Side-chain changes in a nanobody designed against an HD domain-containing protein

The target is an HD domain-containing protein from Chloroflexota.

Target sequence: MPKSNKKSSNKKKPWRKTVKKAMKKATEAEAEQRFGTADPLFNYRWEHVTAVVTLALKLAELTGADAEVVEAAAWLHDVRKDTAANHAREGAKAAHEILPTTDFPKKKIGHVAKVIRSHQGLWRKKPLKDLEAQVLWDADKLAKIGLTSLFHFMPLIVMQGNGRTTPSLIENARSNNKWLPKTVSSMHTEPAKKAAKKRLKRFNKLLKNLEAELQGEDLLD

Starting nanobody, numbered sequentially and not by an antibody scheme: EVQLLESGGGEVQPGGSLRLSCAASGFDIEISMLSWYRQAPGKQREWVSHIELFGITYYAESVKGRFTISRDNAKNTLYLQMSSLRAEDTAVYYCARYSNEDDDGEIVWGQGTLVTVKP

Here is the predicted structure of the unmutated complex.
């Protein structure tokens, strides 16, 4: 009776729970390093990763991408966003270390790692060819555009001690226009292209309206 | 082309301070990830600090509270203010740039600047 194979396969961890836990632990280590506590007032990294997972799964549904590959890559994509400058390469290594200990399909692990490796940067000149890589890229960059990104970055900037006044927070946000149009142009999937353009437009309209309110311009006819 | 030129290294007494500079050309430092690394004689190059797109800073545990990374976007220059220097901080210090483009995360290195903390 082939008992060793049954015994081995029955003890594999649930992959989704495992990658969530690994990512949560990584966010706590990052926060400890940056803010002196594993429990910061605002956990930017966790908020970012969870937003990316949501967007990536919706994009996978819309494009036909492998949701299992996309979700695992999304959970792990920033797991090494601690001290190493090449977090995408280190995140791909982490996928090869973590996923084999789980019930995640072994034949898909290499694909997850390549998807994570490909997500580095804020914009691209050469489009990605792999659909799952496109979906993760689009979800990750889309999370950095628009009104949602404003609410992610402003608490982070304040906790860093850099946002001392409302005008300085607005100027910090406005300076993102140095790169946001390039990021919008780097989207691959049609849903993400459309959403990114809308998000950039809303972002800039909000900043314009905030400046007008601060100057009392909305009191004029 | 992309270039990084470090300066400001030298000899200091224990407890002293130095400010390293890294003049950048060929790219905009405001929208880049920039790092300081160091390599002591006979040791591997180690990460010291980096600054991200939004001015978010990170430090190695060994330098936290003593070193401050900053940048001057108008001068396109990265800095490392080092204080409370110790003998173990003696190393060649390198500035490094990580691409925000699709170049597979290649690192551009400066030539380095020597910091010597007298025993």
């Amino acid at each position: 009776m082939p008992k060793s194979n049954k015994k081995s396969s029955n003890k594999k961890k649930p992959w989704r729970k495992t990658v969530k836990k690994a990512m949560k632990k990584a966010t706590e280590a990052e926060a400890e390093q940056r803010f002196g506590t594993a429990d910061p007032l605002f956990n930017y990294r966790w908020e970012h990763v969870t937003a990316v997972v949501t967007l990536a799964l919706k994009l996978a549904e819309l494009t036909g991408a492998d949701a299992e590959v996309v979700e695992a890559a999304a959970w792990l994509h920033d797991v090494r966003k601690d001290t190493a400058a090449n977090h995408a390469r280190e995140g791909a290594k982490a996928a090869h270390e973590i996923l084999p200990t789980t019930d995640f399909p072994k034949k898909k692990i290499g694909h997850v790692a390549k998807v994570i490796r490909s997500h580095q940067g804020l914009w691209r000149k050469k489009p990605l060819k792999d659909l799952e890589a496109q979906v993760l890229w689009d979800a990750d960059k889309l999370a950095k555009i628009g009104l949602t990104s404003l609410f992610h970055f402003m608490p982070l900037i304040v906790m860093q001690g850099n946002g001392r006044t409302t005008p300085s927070l607005i100027e910090n946000a406005r300076s993102n226009n140095k790169w946001l149009p390039k990021t919008v142009s780097s989207m691959h999937t049609e849903p993400a292209k459309k959403a990114a353009k809308k998000r950039l437009k809303r972002f800039n309209k909000l900043l314009k309206n905030l400046e007008a309110e601060l100057q009392g311009e909305d009191l004029l006819d | 082309e992309v270039q990084l030129l470090e300066s400001g290294g030298g000899e200091v007494q224990p407890g002293g301070s130095l400010r390293l500079s890294c003049a950048a050309s060929g790219f905009d430092i405001e929208i880049s990830m920039l790092s300081w690394y160091r390599q002591a004689p006979g040791k591997q190059r180690e990460w010291v600090s980096h600054i991200e797109l939004f001015g978010i800073t990170y430090y190695a545990e060994s330098v936290k509270g003593r070193f401050t990374i900053s940048r001057d976007n108008a001068k396109n220059t990265l800095y490392l203010q080092m204080s409370s220097l110790r003998a173990e901080d003696t190393a060649v210090y390198y500035c490094a740039r990580y691409s925000n483009e699709d170049d597979d995360g290649e690192i551009v290195w400066g030539q380095g600047t020597l910091v010597t903390v007298k025993p």

Every structure and outcome here reflects a computed view of the interface, not a laboratory measurement.

Step 1. Y98I, in CDR3, is predicted to bind about as well as the starting design. The binder's Tyr98 rests against target Ala85, and isoleucine does the same. The small methyl group of alanine appears to accept either an aromatic or an aliphatic partner. The starting sequence remains the working design.

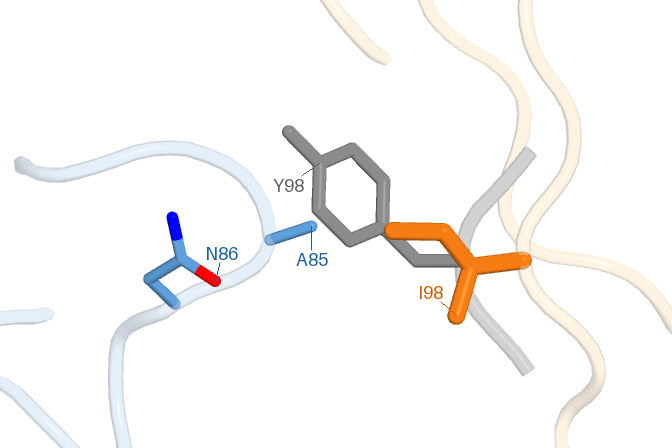
Y98I beside target Ala85 and Asn86, with the old side chain in gray, the new one in orange and target residues in blue. Here and below, any dashes link polar atoms that lie close in one sampled model; a bond that most other predictions lack is treated as absent in the text.

Step 2. I31V in CDR1, together with G55A, I56W and Y59A in CDR2, leaves expected binding about level. Val31 adds target Trp123 to its contacts with Lys178 and Trp179, and the bulkier Trp56 reaches target Glu30 and Tyr44 as well as Arg34 and Leu156. Position 55 still only grazes target Gln160. Ala59 loses a backbone hydrogen bond to target Gln33, while binder Thr57 gains one to target Arg34. Binder Tyr58 and CDR3 also give up some contacts, so gains and losses may cancel. None of the changes is kept.

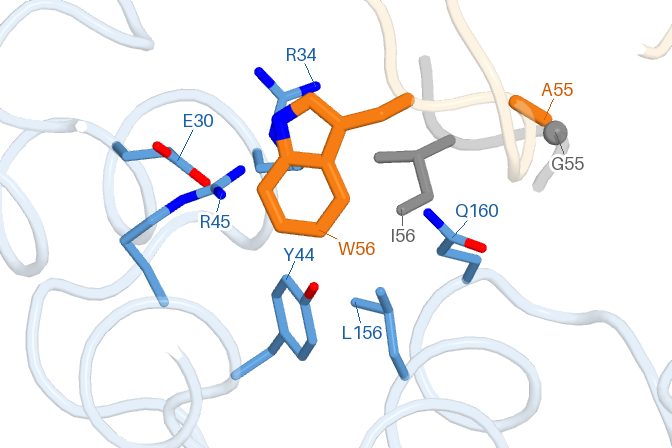
I56W and G55A with target Glu30, Arg34, Tyr44, Leu156 and Gln160.

Step 3. With E52D in CDR2, the nanobody is predicted to bind far worse. Its Glu52 forms a salt bridge with target Lys81, whereas the variant cannot be placed reliably on the target. Aspartate keeps the charge but is one methylene shorter, which suggests that reach matters here. Glu52 stays.

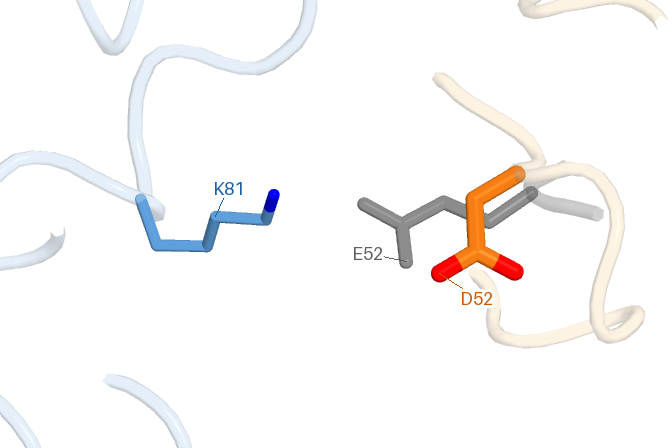
E52D shown with target Lys81.

Step 4. G55D, also in CDR2, is expected to give a stronger binder. Gly55 lies at the fringe of target Gln160, and Asp55 only brushes that residue, Arg34 and Asn162. Elsewhere, binder Trp47 leaves target Thr83, and binder Asp102 loses its hydrogen bond to the backbone of target Lys125. These contacts do not explain the gain. Asp55 enters the working design.

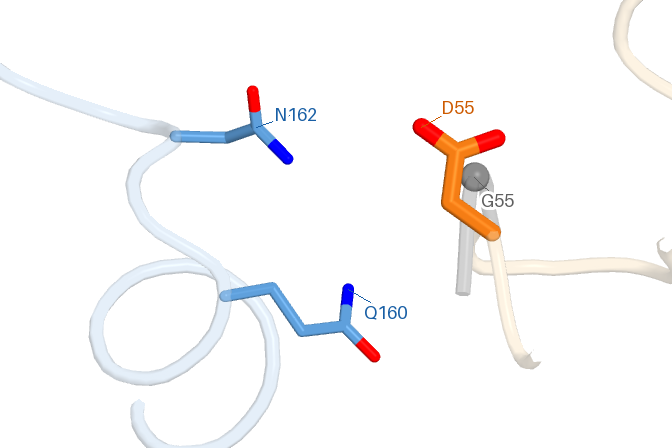
G55D near target Gln160 and Asn162.

Step 5. The CDR3 change I107T makes little difference to predicted binding. Neither isoleucine nor the more polar threonine holds a lasting contact with the target, which probably accounts for the tolerance. The change is not carried forward.

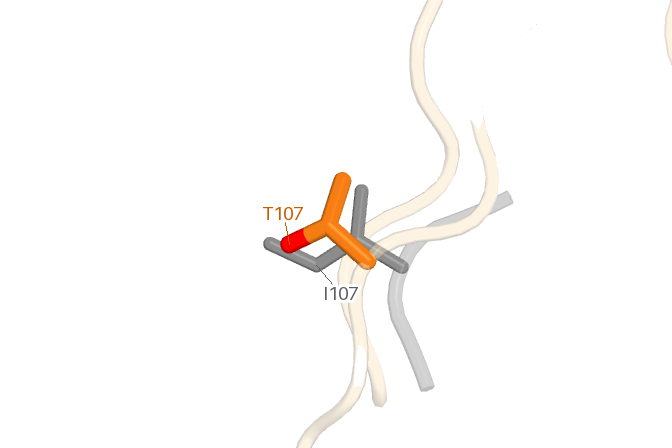
I107T, with no target residue close enough to draw.

Step 6. Combining I29V in CDR1 with N100F, D102T and G105P in CDR3 yields a design predicted to bind better. Phe100 lies against target Gln120 and Gly121, replacing the packing and backbone pairing of Asn100 with target Leu122 and Trp123. Thr102 gives up a backbone hydrogen bond with target Trp123 and only skims Arg124. Pro105 grazes target Asn86, and position 29 stays off the interface. Meanwhile, binder Glu101 gains a hydrogen bond to target Trp123, and binder Met33 and Trp47 meet target Ala85 and Thr83, respectively. The loop may be seated better, but no single change can take the credit. All four are kept.

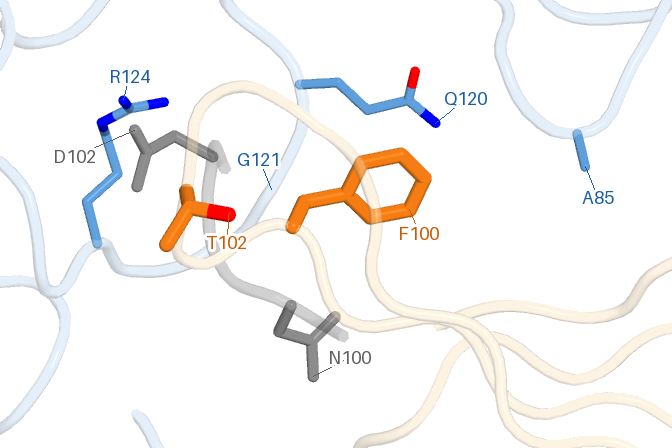
N100F and D102T with target Ala85, Gln120, Gly121 and Arg124, the old binder overlaid on the new pose.

Step 7. D55S in CDR2 is expected to be neither a stronger nor a weaker binder. Serine retains just a glancing contact with target Gln160, while binder Ile31 picks up target Trp123 and binder Trp47 loses target Thr83. The negative charge at position 55 therefore seems dispensable. The working design keeps Asp55.

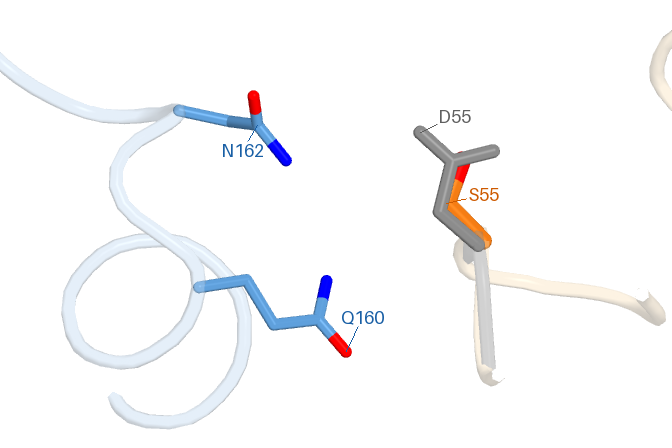
D55S beside target Gln160 and Asn162.

Step 8. I31V in CDR1, with F54H, I56L and Y59S in CDR2, is predicted to bind much worse. Val31 largely withdraws from target Lys178 and Trp179. His54 still meets target Phe153 and forms hydrogen bonds to Asn172 and Asn176, but lacks the backbone bond that Phe54 makes to target Gln160. Leu56 trades target Arg34 for Ile157, and position 59 remains marginal. The binder shifts, and its Glu52 and Tyr58 both lose target Lys81. That displacement may outweigh the new bonds, though it cannot be traced to one change. The set is discarded.

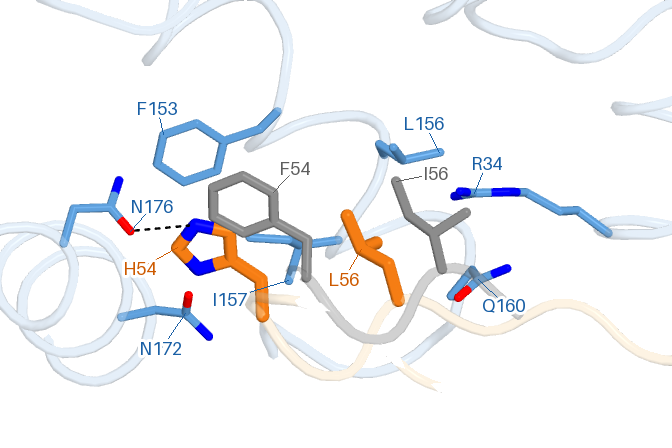
F54H and I56L among target Arg34, Phe153, Leu156, Ile157, Gln160, Asn172 and Asn176.

Step 9. I31W, F54Q, E101W and D103Q, spread over all three CDRs, are expected to make a far weaker binder. In the working design, Ile31 sits against target Lys178 and Trp179, and Phe54 against target Phe153. Binder Glu101 forms a salt bridge with target Lys125, as binder Asp103 does with target Arg124 and Lys126. The variant has no dependable modelled pose. Removing acids from beside this basic loop is one plausible cause, but crowding at 31 or lost aromatic packing at 54 could contribute. The working design is unchanged.

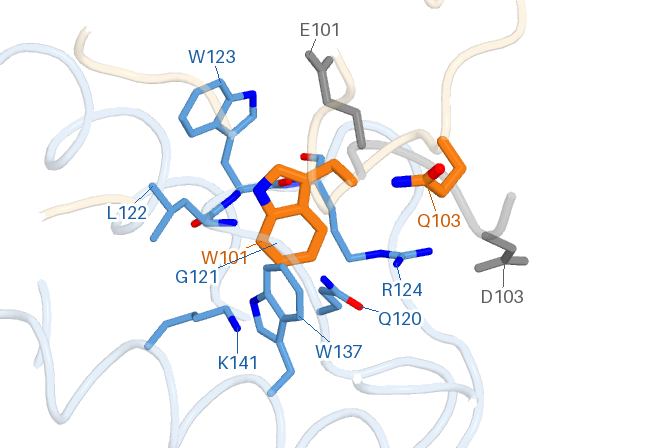
E101W and D103Q overlaid on the earlier pose, with target Gln120 through Arg124, Trp137 and Lys141.

Step 10. After P105Q in CDR3, predicted binding is about the same. Proline has only a faint contact with target Asn86, and glutamine has no persistent partner. Binder Phe100 exchanges target Gln120 for Leu122 and Trp123, perhaps offsetting contacts lost by binder Trp47 and Tyr58. Proline appears inessential here, but it stays.

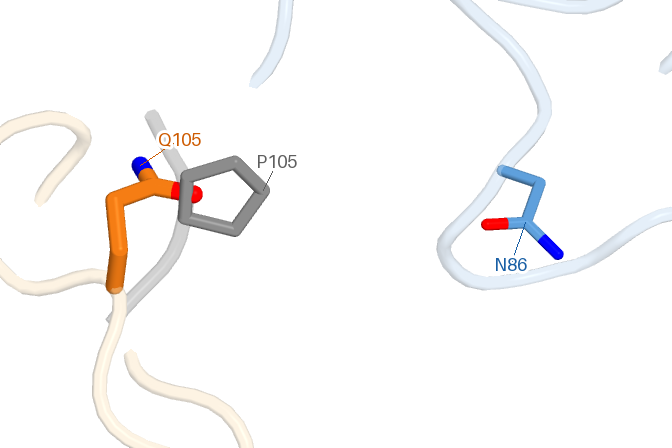
P105Q near target Asn86.

Step 11. Y58D, in CDR2, is predicted to bind far worse. Tyr58 hydrogen-bonds to target Glu30 and Arg45 and lies against Glu30, Lys81 and Asp82. Aspartate engages only target Gln33, and binder Glu101 also loses its backbone pairing with target Lys126. A short acid probably cannot span this patch as the ring and hydroxyl do, and the target's acids may repel it. Tyr58 is retained.

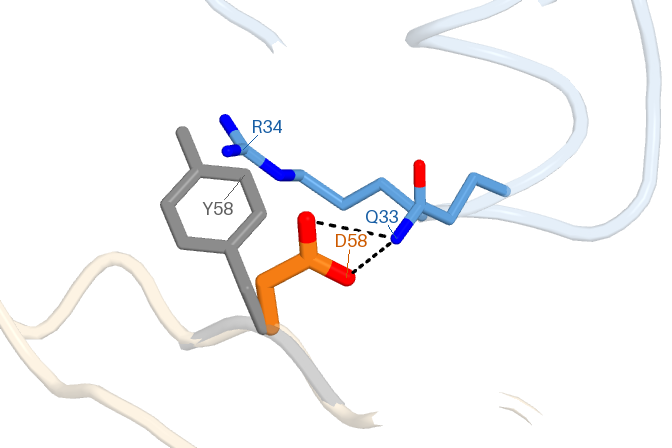
Y58D with target Gln33 and Arg34, the old binder overlaid on the new pose.

Step 12. D55G, which restores the original CDR2 residue, is expected to give a much weaker binder. Glycine keeps only the slight contact with target Gln160. Binder Ile31 loses target Lys178 and binder Tyr58 trades target Lys81 for Arg34, although binder Phe100 gains target Leu122. Since aspartate and serine perform alike while scarcely meeting the target, glycine may simply leave the loop too flexible. Asp55 stays.

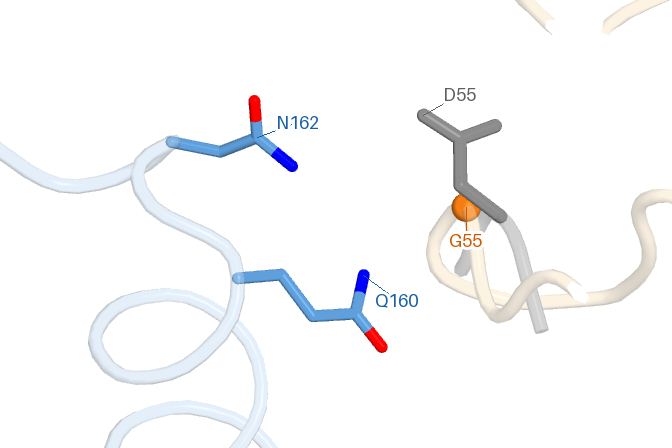
D55G alongside target Gln160 and Asn162.

Step 13. The design carrying E101Y in CDR3 is predicted to bind far worse. Tyrosine preserves packing against target Trp123 and Lys125. It loses the glutamate's salt bridge to Lys125, hydrogen bond to Trp123 and backbone pairing with Lys125 and Lys126. Binder Asp103 also loses its salt bridge to target Lys126. Packing alone seems a poor substitute for this polar network, and the change is dropped.

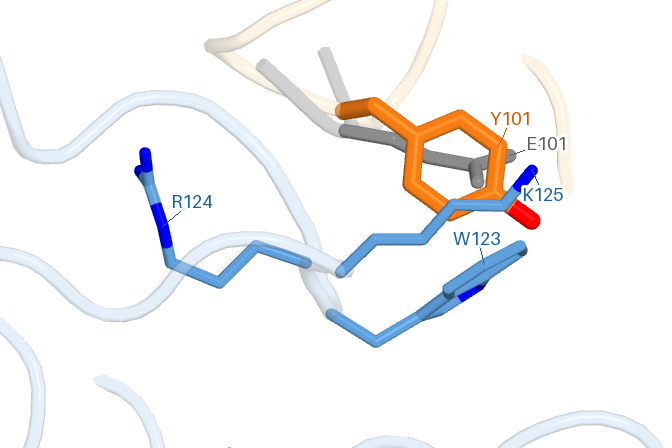
E101Y with target Trp123, Arg124 and Lys125.

Step 14. E52D, now made in CDR2 of the current working design, is again expected to produce a far weaker binder. Glu52 still pairs with target Lys81, and the aspartate variant again finds no trustworthy placement. The same result in two backgrounds supports the inference that side-chain length matters. Glu52 is kept.

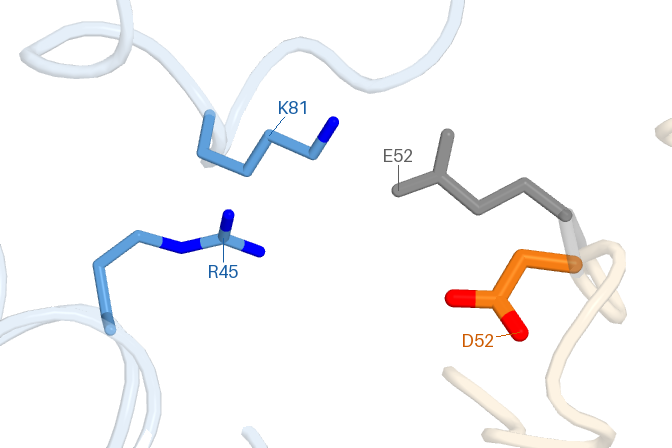
E52D shown with target Arg45 and Lys81.

Step 15. T102W in CDR3 leaves predicted binding essentially unchanged. Threonine only skims target Arg124, whereas tryptophan lies along target Lys125 and Lys126. Binder Ile31 and Asp103 add packing too. Covering flexible, probably exposed lysines may be worth little, and Thr102 remains.

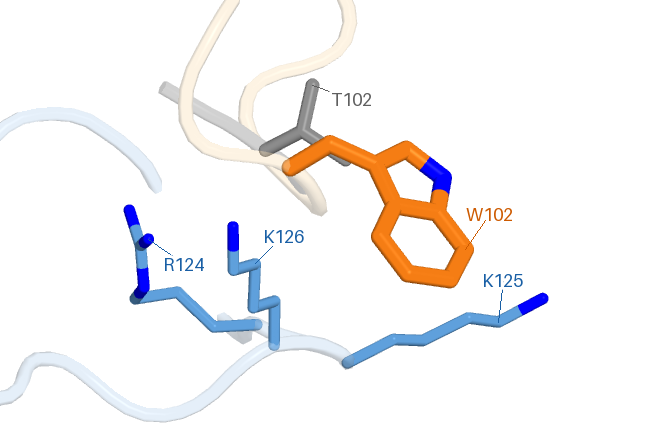
T102W beside target Arg124, Lys125 and Lys126.

Step 16. With Y58R in CDR2, the nanobody is predicted to bind much worse. Arginine forms a salt bridge with target Glu30 and hydrogen bonds to Gln33 and the Lys81 backbone. However, it loses tyrosine's bond to target Arg45 and puts a positive charge next to Arg34. The binder moves, and its Glu52 switches from target Lys81 to Arg34. Together with step 11, this suggests that a patch of mixed charges suits neutral tyrosine better than either an acid or a base. The change is rejected.

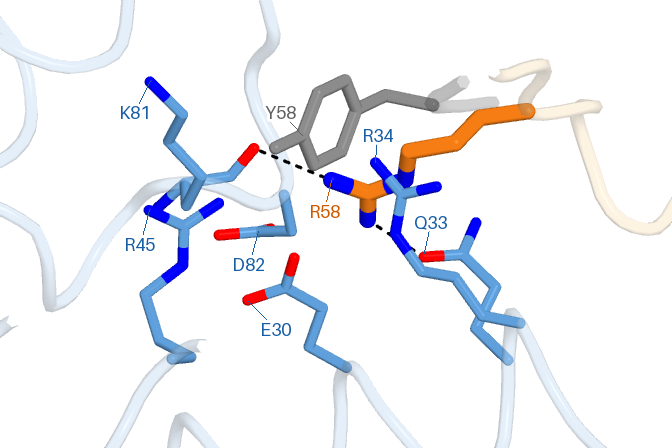
Y58R among target Glu30, Gln33, Arg34, Arg45, Lys81 and Asp82.

Step 17. M33E, in CDR1, is expected to make a stronger binder. Methionine rests on target Ala85, while glutamate only brushes Ala85 and Gln120. Binder Ile31 gains target Trp123, and binder Tyr58 gains target Ala84 while releasing target Glu30. An added acid may complement this generally basic site, but the direct contacts offer no clear explanation. Glu33 joins the working design.

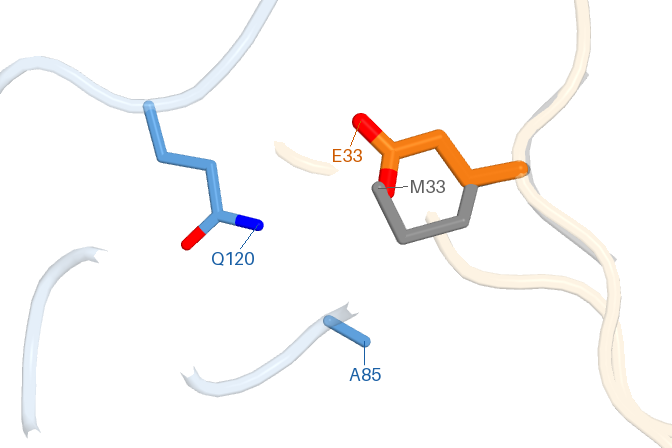
M33E near target Ala85 and Gln120.

Step 18. H50L in CDR2 is predicted to bind far worse. Both histidine and leucine sit against target Ala84 and Ala85, and binder Trp47 and Phe54 even add packing, so the contacts do not account for the loss. Histidine's flat, polar ring may support neighbouring side chains in a way that leucine cannot. His50 stays.

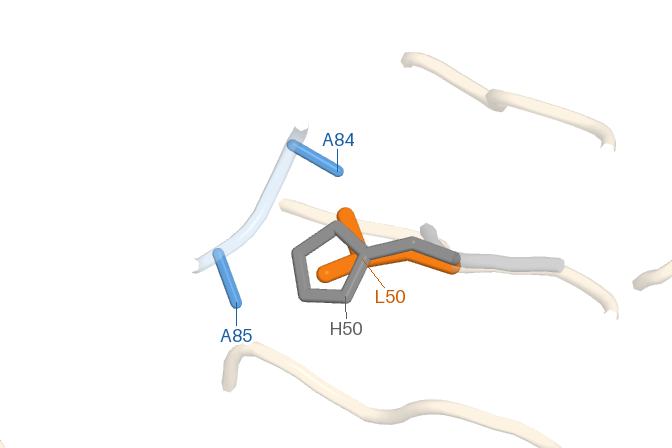
H50L with target Ala84 and Ala85.

The best design overall is the working design from step 17, which carries I29V, M33E, G55D, N100F, D102T and G105P. It is predicted to bind far better than the starting nanobody, and its interface is modelled with confidence.

Final sequence: EVQLLESGGGEVQPGGSLRLSCAASGFDVEISELSWYRQAPGKQREWVSHIELFDITYYAESVKGRFTISRDNAKNTLYLQMSSLRAEDTAVYYCARYSFETDDPEIVWGQGTLVTVKP

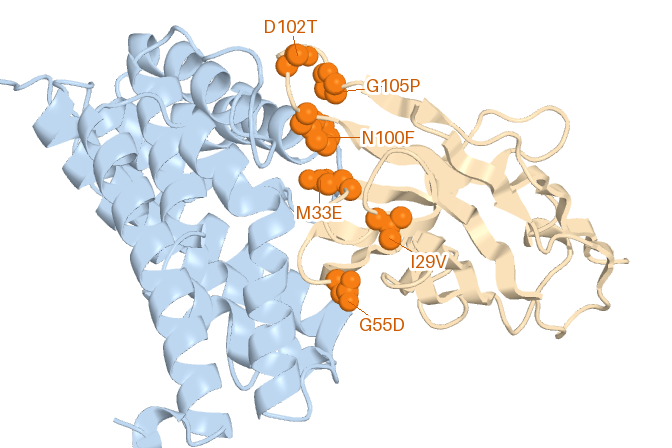
The whole final complex, with the target in pale blue, the binder in pale orange and side chains that differ from the start as orange spheres.

Against this target, the predictions favor well-placed acids facing its lysines and arginines. Binder Glu52 bridges to target Arg45 and Lys81 and appears to need glutamate's full length. In CDR3, Glu101 and Asp103 hold the target loop from Trp123 to Lys126. In CDR1, Asp28 and Glu30 pair with target Lys178, although neither is varied.

Around these charges, the favored binder keeps Tyr58 against target Arg45, Lys81 and Ala84, and His50 against target Ala84 and Ala85. Its hydrophobic Ile31, Leu53, Phe54 and Ile56 cover a target surface that includes Leu122, Phe153, Leu156 and Trp179, though no step isolates their contributions. Position 55 does well with a small polar residue, aspartate or serine, and position 33 does better with glutamate than with methionine. Phe100 belongs to a favorable group of changes, while positions 98, 102, 105 and 107 tolerate the substitutions tried.

The predictions disfavor shortening binder Glu52, placing a charge at 58, or introducing tyrosine at 101, glycine at 55 or leucine at 50. They also give little reward for extra bulk at 102, and they count against new bonds that come at the cost of the salt bridge between binder Glu52 and target Lys81.